Client: How does a nanobody grip a helical surface where glutamates, costly to strip of water, lie right beside greasy side chains? My target is an ATP-cone domain-containing protein from the Microgenomates group.

Target: MEIQVRKRDGNLEPWSYDKLVAAIGKAGIPVQEAEEIASSVQSWAQQSAVDGNIDSTQIRDKVIEALKSQFPSESRNFETYKKE

Starting nanobody: QVQLVESGGGVVQPGRSLRLSCAASGFRGIPLAMGWYRQAPGKQRELVASIKVIQDLTNYADSVKGRFTISRDNSKNTMYLQMNSLKPEDTAVYYCATKVLRRGSRNEYWGQGTQVTVSS

Computed backbone of the complex, before any changes:
Amino acid sequence: MEIQVRKRDGNLEPWSYDKLVAAIGKAGIPVQEAEEIASSVQSWAQQSAVDGNIDSTQIRDKVIEALKSQFPSESRNFETYKKE
Amino acid sequence: QVQLVESGGGVVQPGRSLRLSCAASGFRGIPLAMGWYRQAPGKQRELVASIKVIQDLTNYADSVKGRFTISRDNSKNTMYLQMNSLKPEDTAVYYCATKVLRRGSRNEYWGQGTQVTVSS
């Protein structure tokens, strides 16, 4: 699977599982949970991509949604860390 | 501790509808999957419908496709099973279940079940 992430400036970069894990972990999520969230978001992104592209804002919103009910503080931390 | 409580079961005539609810409380961790299972007397428990939570991906047993719909209300931690066009073969105890990732471990939780009886 090879999908591209469309950044806010319109530039494309390749999907990076490791980058997503790191970003979730930086928000305060333990590594095993961060890996599971990233894996699930990757599966979702593969199904949601249009012509192999997915917007970085869609990825961010999916992670926030996954964290919000059980990890509200970490969800807010993730929202403030803008890795593009 | 996670608790799942089913409601909405009962006795109905064939062709009628029921809506089951599963109220979840005590969640600590990331819900990965939620689902409805059923077990008729003398039969093995079978999956009826499921949701992969993060992926928003649903799955249905062939026997209920087009008749049953699984859904969630995220604000209430509640899952539903809408059962339309009920048949006598849908008679079973219906269980809700969830898989949760907590502290690196995947744990499965089950409700106590609710009886659905479709009688002619």

Consultant: It has to cover the greasy parts while leaving polar groups with partners or water. Here the binder's CDR1 lies against target Ile37 and Phe71, CDR2 reaches Ser40 and Lys62, and CDR3 faces Glu33 and Glu36. Numbering is sequential along each chain. All the structures and outcomes I describe are computed, not measured.

Client: For binding to the target, is the F27Q/I54L variant an upgrade or a downgrade?

Consultant: A large predicted downgrade, so the start remains the running best. Binder Phe27 only grazes target Gln70, while Ile54 in CDR2 nestles among target Ile37, Ser40, Val41, Lys62 and Ala66. The variant has no reliable pose. Leucine's different branching may fit that hollow poorly, but the swaps cannot be separated.

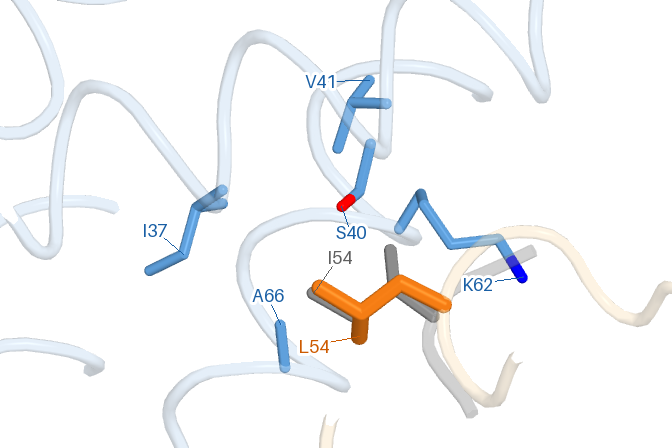
I54L, with the old side chain gray, the new one orange, and target Ile37, Ser40, Val41, Lys62 and Ala66 blue. Each close-up shows one of several predicted models, with close polar atoms joined by dashes; the text counts only contacts that most of the models share.

Client: Choose one label for I30K/R103T: beneficial, detrimental, or neutral.

Consultant: Strongly detrimental, by prediction. Binder Ile30 rests on target Glu33, Ile37 and Phe71, and binder Arg103 hydrogen-bonds through backbone to that glutamate. No convincing placement emerges afterward. Putting lysine's charge on a greasy patch is a plausible cause, though threonine may contribute.

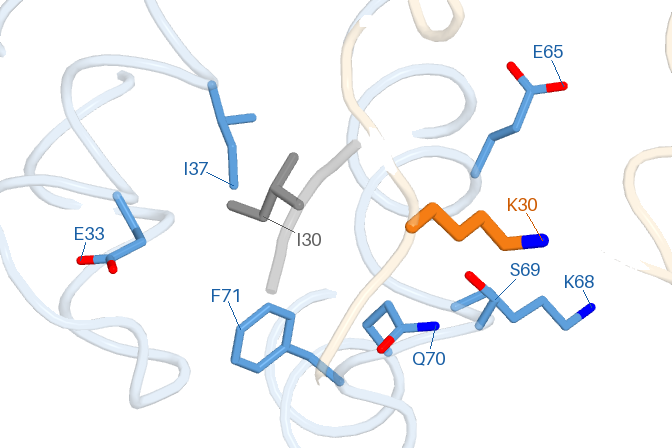
I30K laid onto the earlier design's pose, near target Glu33, Ile37 and Phe71.

Client: If I tried Q55M, what would you anticipate for binding?

Consultant: A steep predicted decline. Gln55 in CDR2 lies against target Ser40, and with methionine the complex becomes uncertain. Methionine has similar length but lacks the amide's hydrogen bonding, so I infer that polarity matters here.

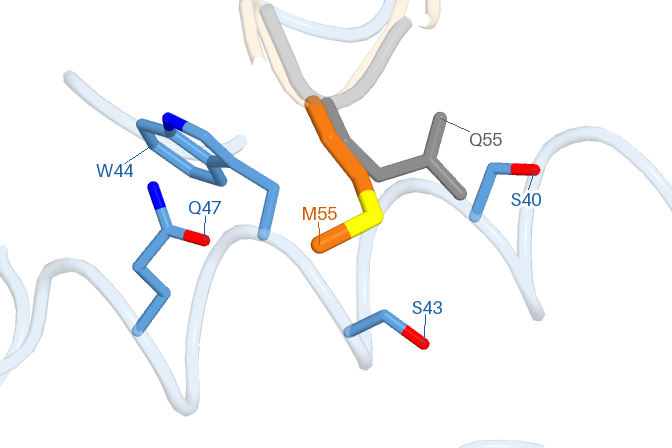
Q55M beside target Ser40, Ser43, Trp44 and Gln47.

Client: Following R106Y, how does the binder compare with the running best?

Consultant: It is predicted to bind better, and becomes the running best. This CDR3 position trades a salt bridge with target Glu36 for a hydrogen bond, and binder Gly104 gains a backbone hydrogen bond to target Gln32. Exposed salt bridges often yield little, and tyrosine may seat the loop better while still partnering the acid.

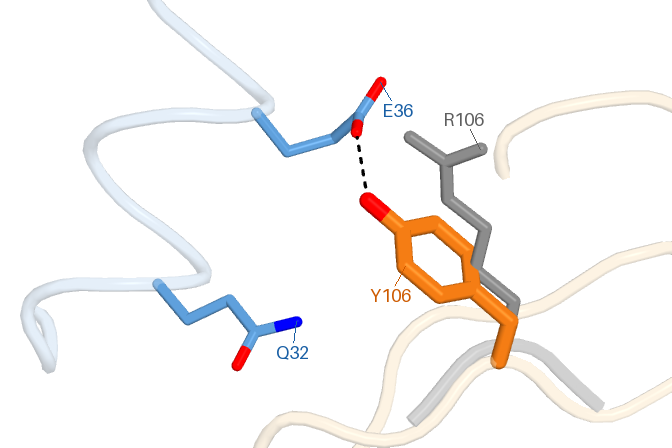
R106Y beside target Gln32 and Glu36.

Client: Is Q55E/R102N an upgrade or a downgrade?

Consultant: A predicted upgrade, and both swaps carry forward. Binder Gln55 touches target Ser40 and by now has a backbone hydrogen bond to Gln47; glutamate gives up that bond but hydrogen-bonds to the serine. Binder position 102 skims target Glu33 either way. Binder Phe27 gains a backbone bond to target Gln70, while binder Asp56 loses both its salt bridge to target Lys62 and its unfavorable closeness to Glu65. A carboxylate suits a hydroxyl partner, but neither swap earns separate credit.

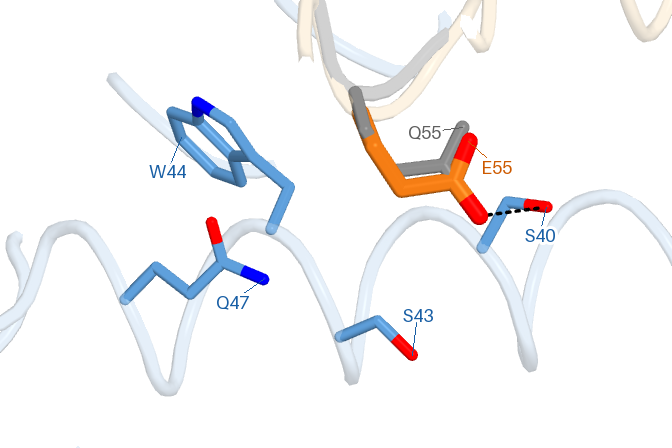
Q55E with target Ser40, Ser43, Trp44 and Gln47.

Client: Would you label G104I/Y106K beneficial, detrimental, or neutral?

Consultant: Heavily detrimental in the prediction. In CDR3, Ile104 loses glycine's backbone bond to target Glu33, and Lys106 forms a salt bridge with target Glu36. Binder Leu32 and Ile54 also lose contact with target Glu36 and Ile37, respectively. Bulk in place of glycine may distort the loop, or tyrosine may be missed.

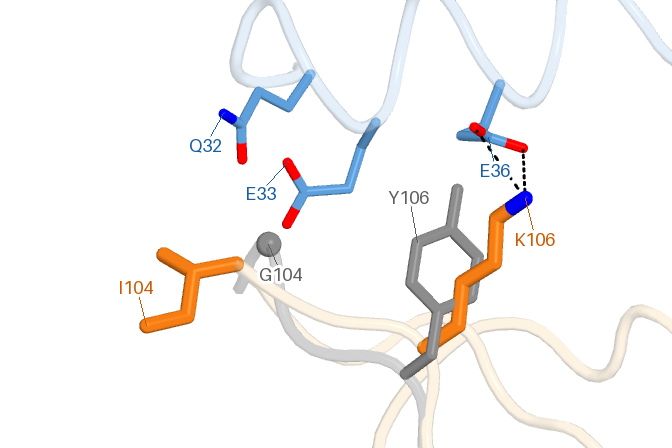
G104I/Y106K near target Gln32, Glu33 and Glu36.

Client: What would you anticipate from I30M/I54L/E55Y/G104T?

Consultant: A sharp decline in predicted binding. This alters both of the binder's isoleucines on target Ile37, its hydrogen-bond partner for target Ser40, and its glycine bonded to target Glu33. With no trustworthy pose, I cannot apportion blame.

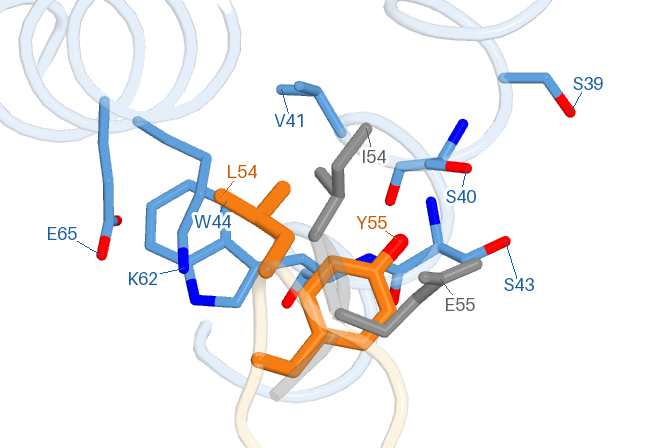
I54L/E55Y laid onto the earlier design's pose, near target Ser40, Val41, Trp44 and Lys62.

Client: After G26L/F27R/G29A/R103Q, how does the binder compare with the running best?

Consultant: It is expected to bind better, and takes over as the running best. In CDR1, Leu26 leans on target Gln70, where glycine had no lasting contact. Arg27 keeps the backbone bond to that glutamine without phenylalanine's packing, and Ala29 only brushes the surface. In CDR3, Gln103 retains the backbone bond to target Glu33. Unchanged binder Arg28 gains a backbone bond to target Gln70, packing against Phe71 and a salt bridge with Glu74. Together, the swaps may help by repositioning this neighbor.

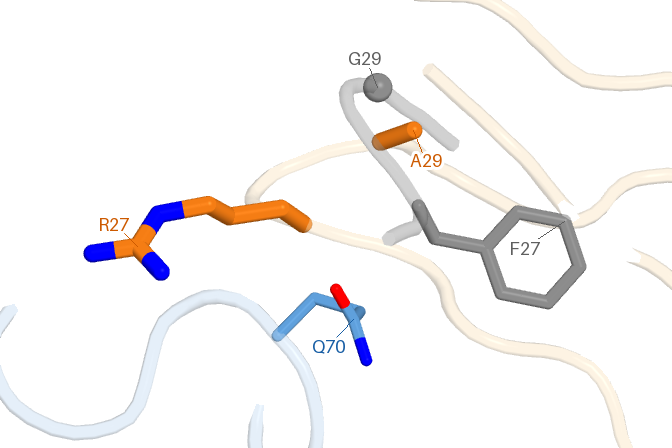
F27R/G29A near target Gln70, with the old binder laid onto the new pose.

Client: Is P31L an upgrade or a downgrade?

Consultant: Neither; a predicted sideways move, so proline stays. Neither residue at this CDR1 position keeps steady contact with the target, which probably explains the indifference.

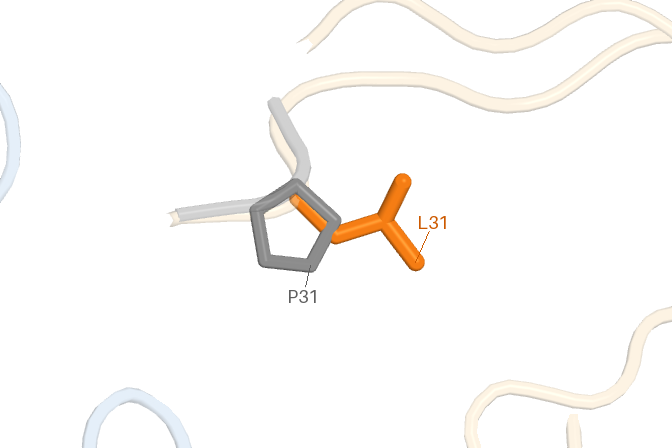
P31L, with no target residue close enough to be drawn.

Client: Which label fits A29S/E55S: beneficial, detrimental, or neutral?

Consultant: Detrimental, by a wide computed margin. Binder position 29 stays peripheral, while Ser55 loses the hydrogen bond to target Ser40 and touches Trp44 instead. A new contact between binder Leu101 and target Gln32 does not compensate. Serine may be too short to replace glutamate, although that swap is not isolated.

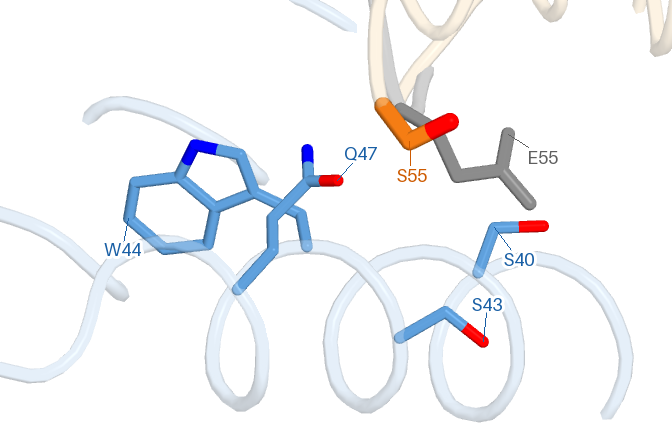
E55S beside target Ser40, Ser43, Trp44 and Gln47.

Client: If I tried L26F/R28L/L32Y/Y106E, what should I expect?

Consultant: A large predicted decline, with no dependable pose. Binder Arg28 can no longer pair with target Glu74, and the binder's leucines on target Gln70 and Glu36 become bulkier rings. Binder Glu106 also puts an acid where tyrosine bonded to target Glu36. Charge repulsion and crowding are both possible causes.

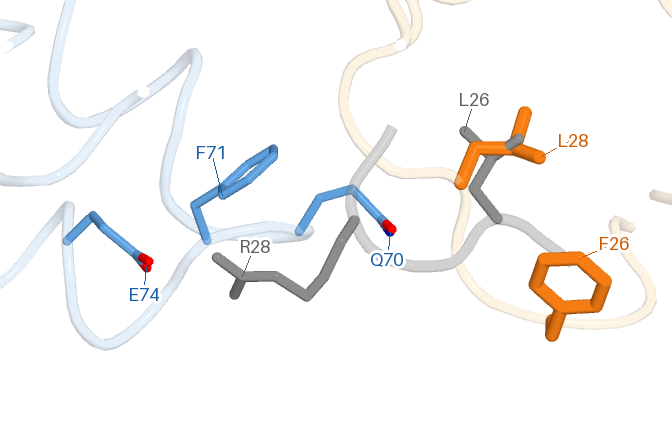
L26F/R28L laid onto the earlier design's pose, near target Gln70, Phe71 and Glu74.

Client: How does L26T/A29N/I54T/Q103L compare with the running best?

Consultant: It is predicted to bind far worse, and cannot be placed reliably. Smaller, polar threonines replace binder Leu26 on target Gln70 and binder Ile54 in the greasy hollow. Lost hydrophobic packing is a reasonable guess, but the binder's lightly touching Ala29 and backbone-bonded Gln103 change too.

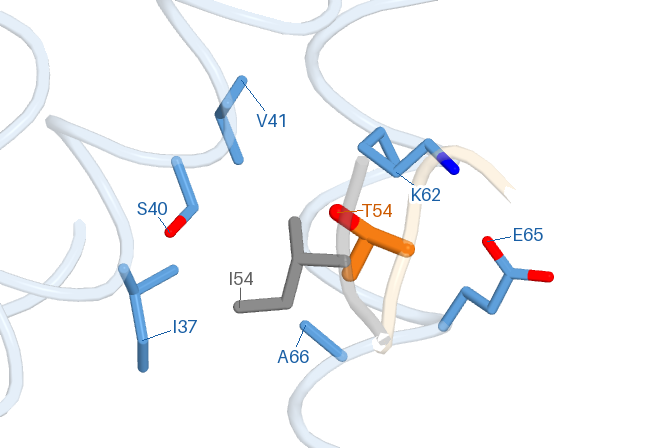
I54T laid onto the earlier design's pose, among target Ile37, Ser40, Val41, Lys62 and Ala66.

Client: Is R27K/R28E/L32F/I54V an upgrade or a downgrade?

Consultant: A major predicted downgrade, leaving the pose unresolved. R28E reverses the charge facing target Glu74, I54V shrinks the side chain in the hollow, and L32F adds bulk against target Glu36. Any could matter. R27K looks milder, since that position bonds to target Gln70 through backbone.

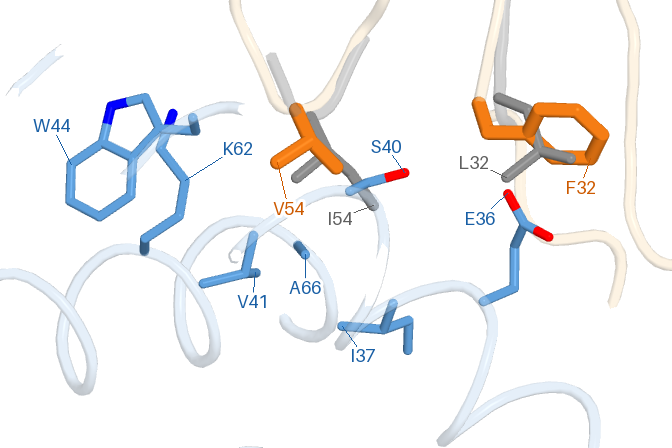
L32F/I54V laid onto the earlier design's pose, near target Glu36, Ile37, Val41 and Ala66.

Client: Choose a label for L101K: beneficial, detrimental, or neutral.

Consultant: Neutral, as modelled, so leucine stays. Lysine in this CDR3 position preserves contact with target Glu33 and Glu36, reaches Gln32, and adds a salt bridge to Glu36. The cost of dehydrating those charges may cancel their attraction.

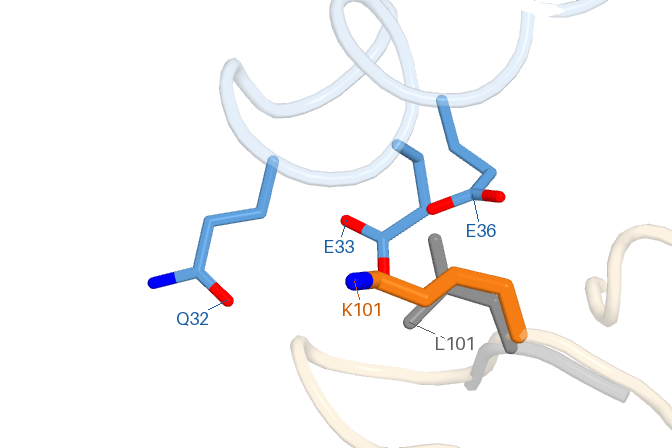
L101K beside target Gln32, Glu33 and Glu36.

Client: What would you anticipate from Y106A?

Consultant: A decline in predicted binding, so tyrosine stays. Alanine loses both the hydrogen bond and the packing against target Glu36. Binder Ile30 and Leu32 also slip off target Glu33 and Glu36, respectively, though binder Ala29 gains a backbone bond to target Gln70. This lone swap suggests that tyrosine also helps seat the neighboring loop.

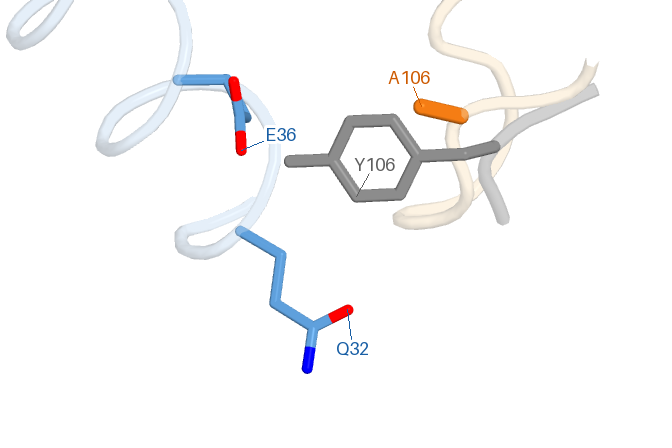
Y106A near target Gln32 and Glu36.

Client: Following A29Y/N102Y, how does the binder compare with the running best?

Consultant: It is predicted to bind comparably, and neither swap is kept. Like the residues they replace, the tyrosines only graze the target, at Gln70 and Glu33. Binder Arg27 and Arg28 lose their backbone bonds to target Gln70, while binder Asn74 gains one to target Ser69. Binder Asp56 again pairs with target Lys62 and approaches Glu65. These changes may offset each other.

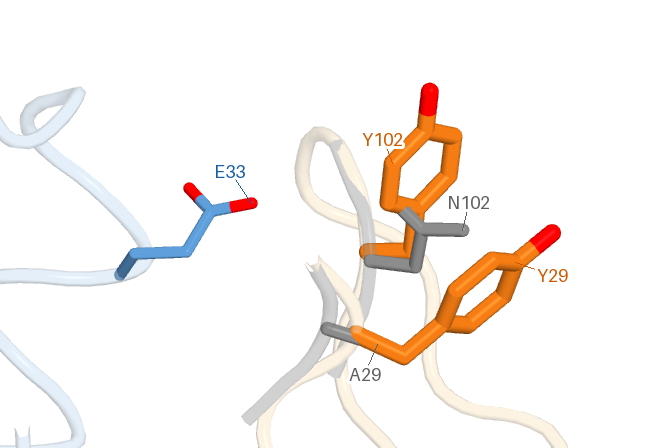
A29Y/N102Y with target Glu33.

Client: Which design comes out best overall?

Consultant: The one carrying G26L/F27R/G29A/Q55E/R102N/R103Q/R106Y. It is predicted to bind far better than the start, with a confidently modelled interface.

Final nanobody: QVQLVESGGGVVQPGRSLRLSCAASLRRAIPLAMGWYRQAPGKQRELVASIKVIEDLTNYADSVKGRFTISRDNSKNTMYLQMNSLKPEDTAVYYCATKVLNQGSYNEYWGQGTQVTVSS

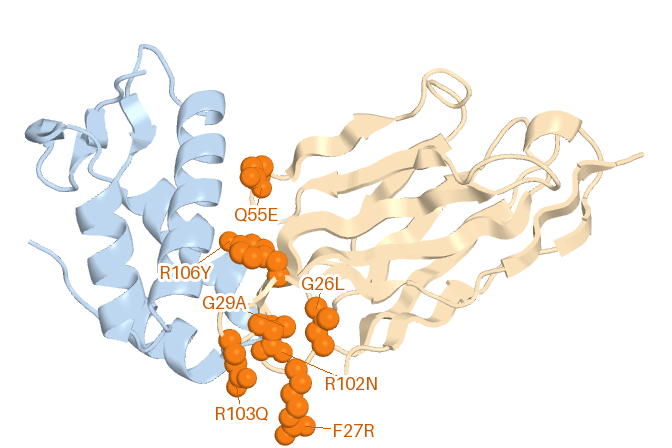
The whole final complex, with the target pale blue, the binder pale orange, and side chains that differ from the start as orange spheres.

Client: So what does this target want from a binder?

Consultant: The predictions favor a hydrophobic center, with binder Ile30 on target Ile37 and Phe71, and binder Ile54 among target Ile37, Val41 and Ala66. Every variant replacing either fares far worse, though always alongside other swaps.

Around that center, they favor a long polar side chain at binder position 55, such as glutamate, for target Ser40, and tyrosine at binder position 106 for target Glu36. Binder Arg28 pairs with target Glu74, while backbone bonds tie CDR1 to target Gln70 and binder Gln103 and Gly104 to target Glu33.

They argue against methionine at binder position 55 and alanine at 106. Less directly, they discourage charge or altered shape in the center, bulk at 104, and acids facing the target's glutamates. Binder positions 31 and 101 tolerate the swaps tried, and an extra salt bridge alone is no promise of better predicted binding.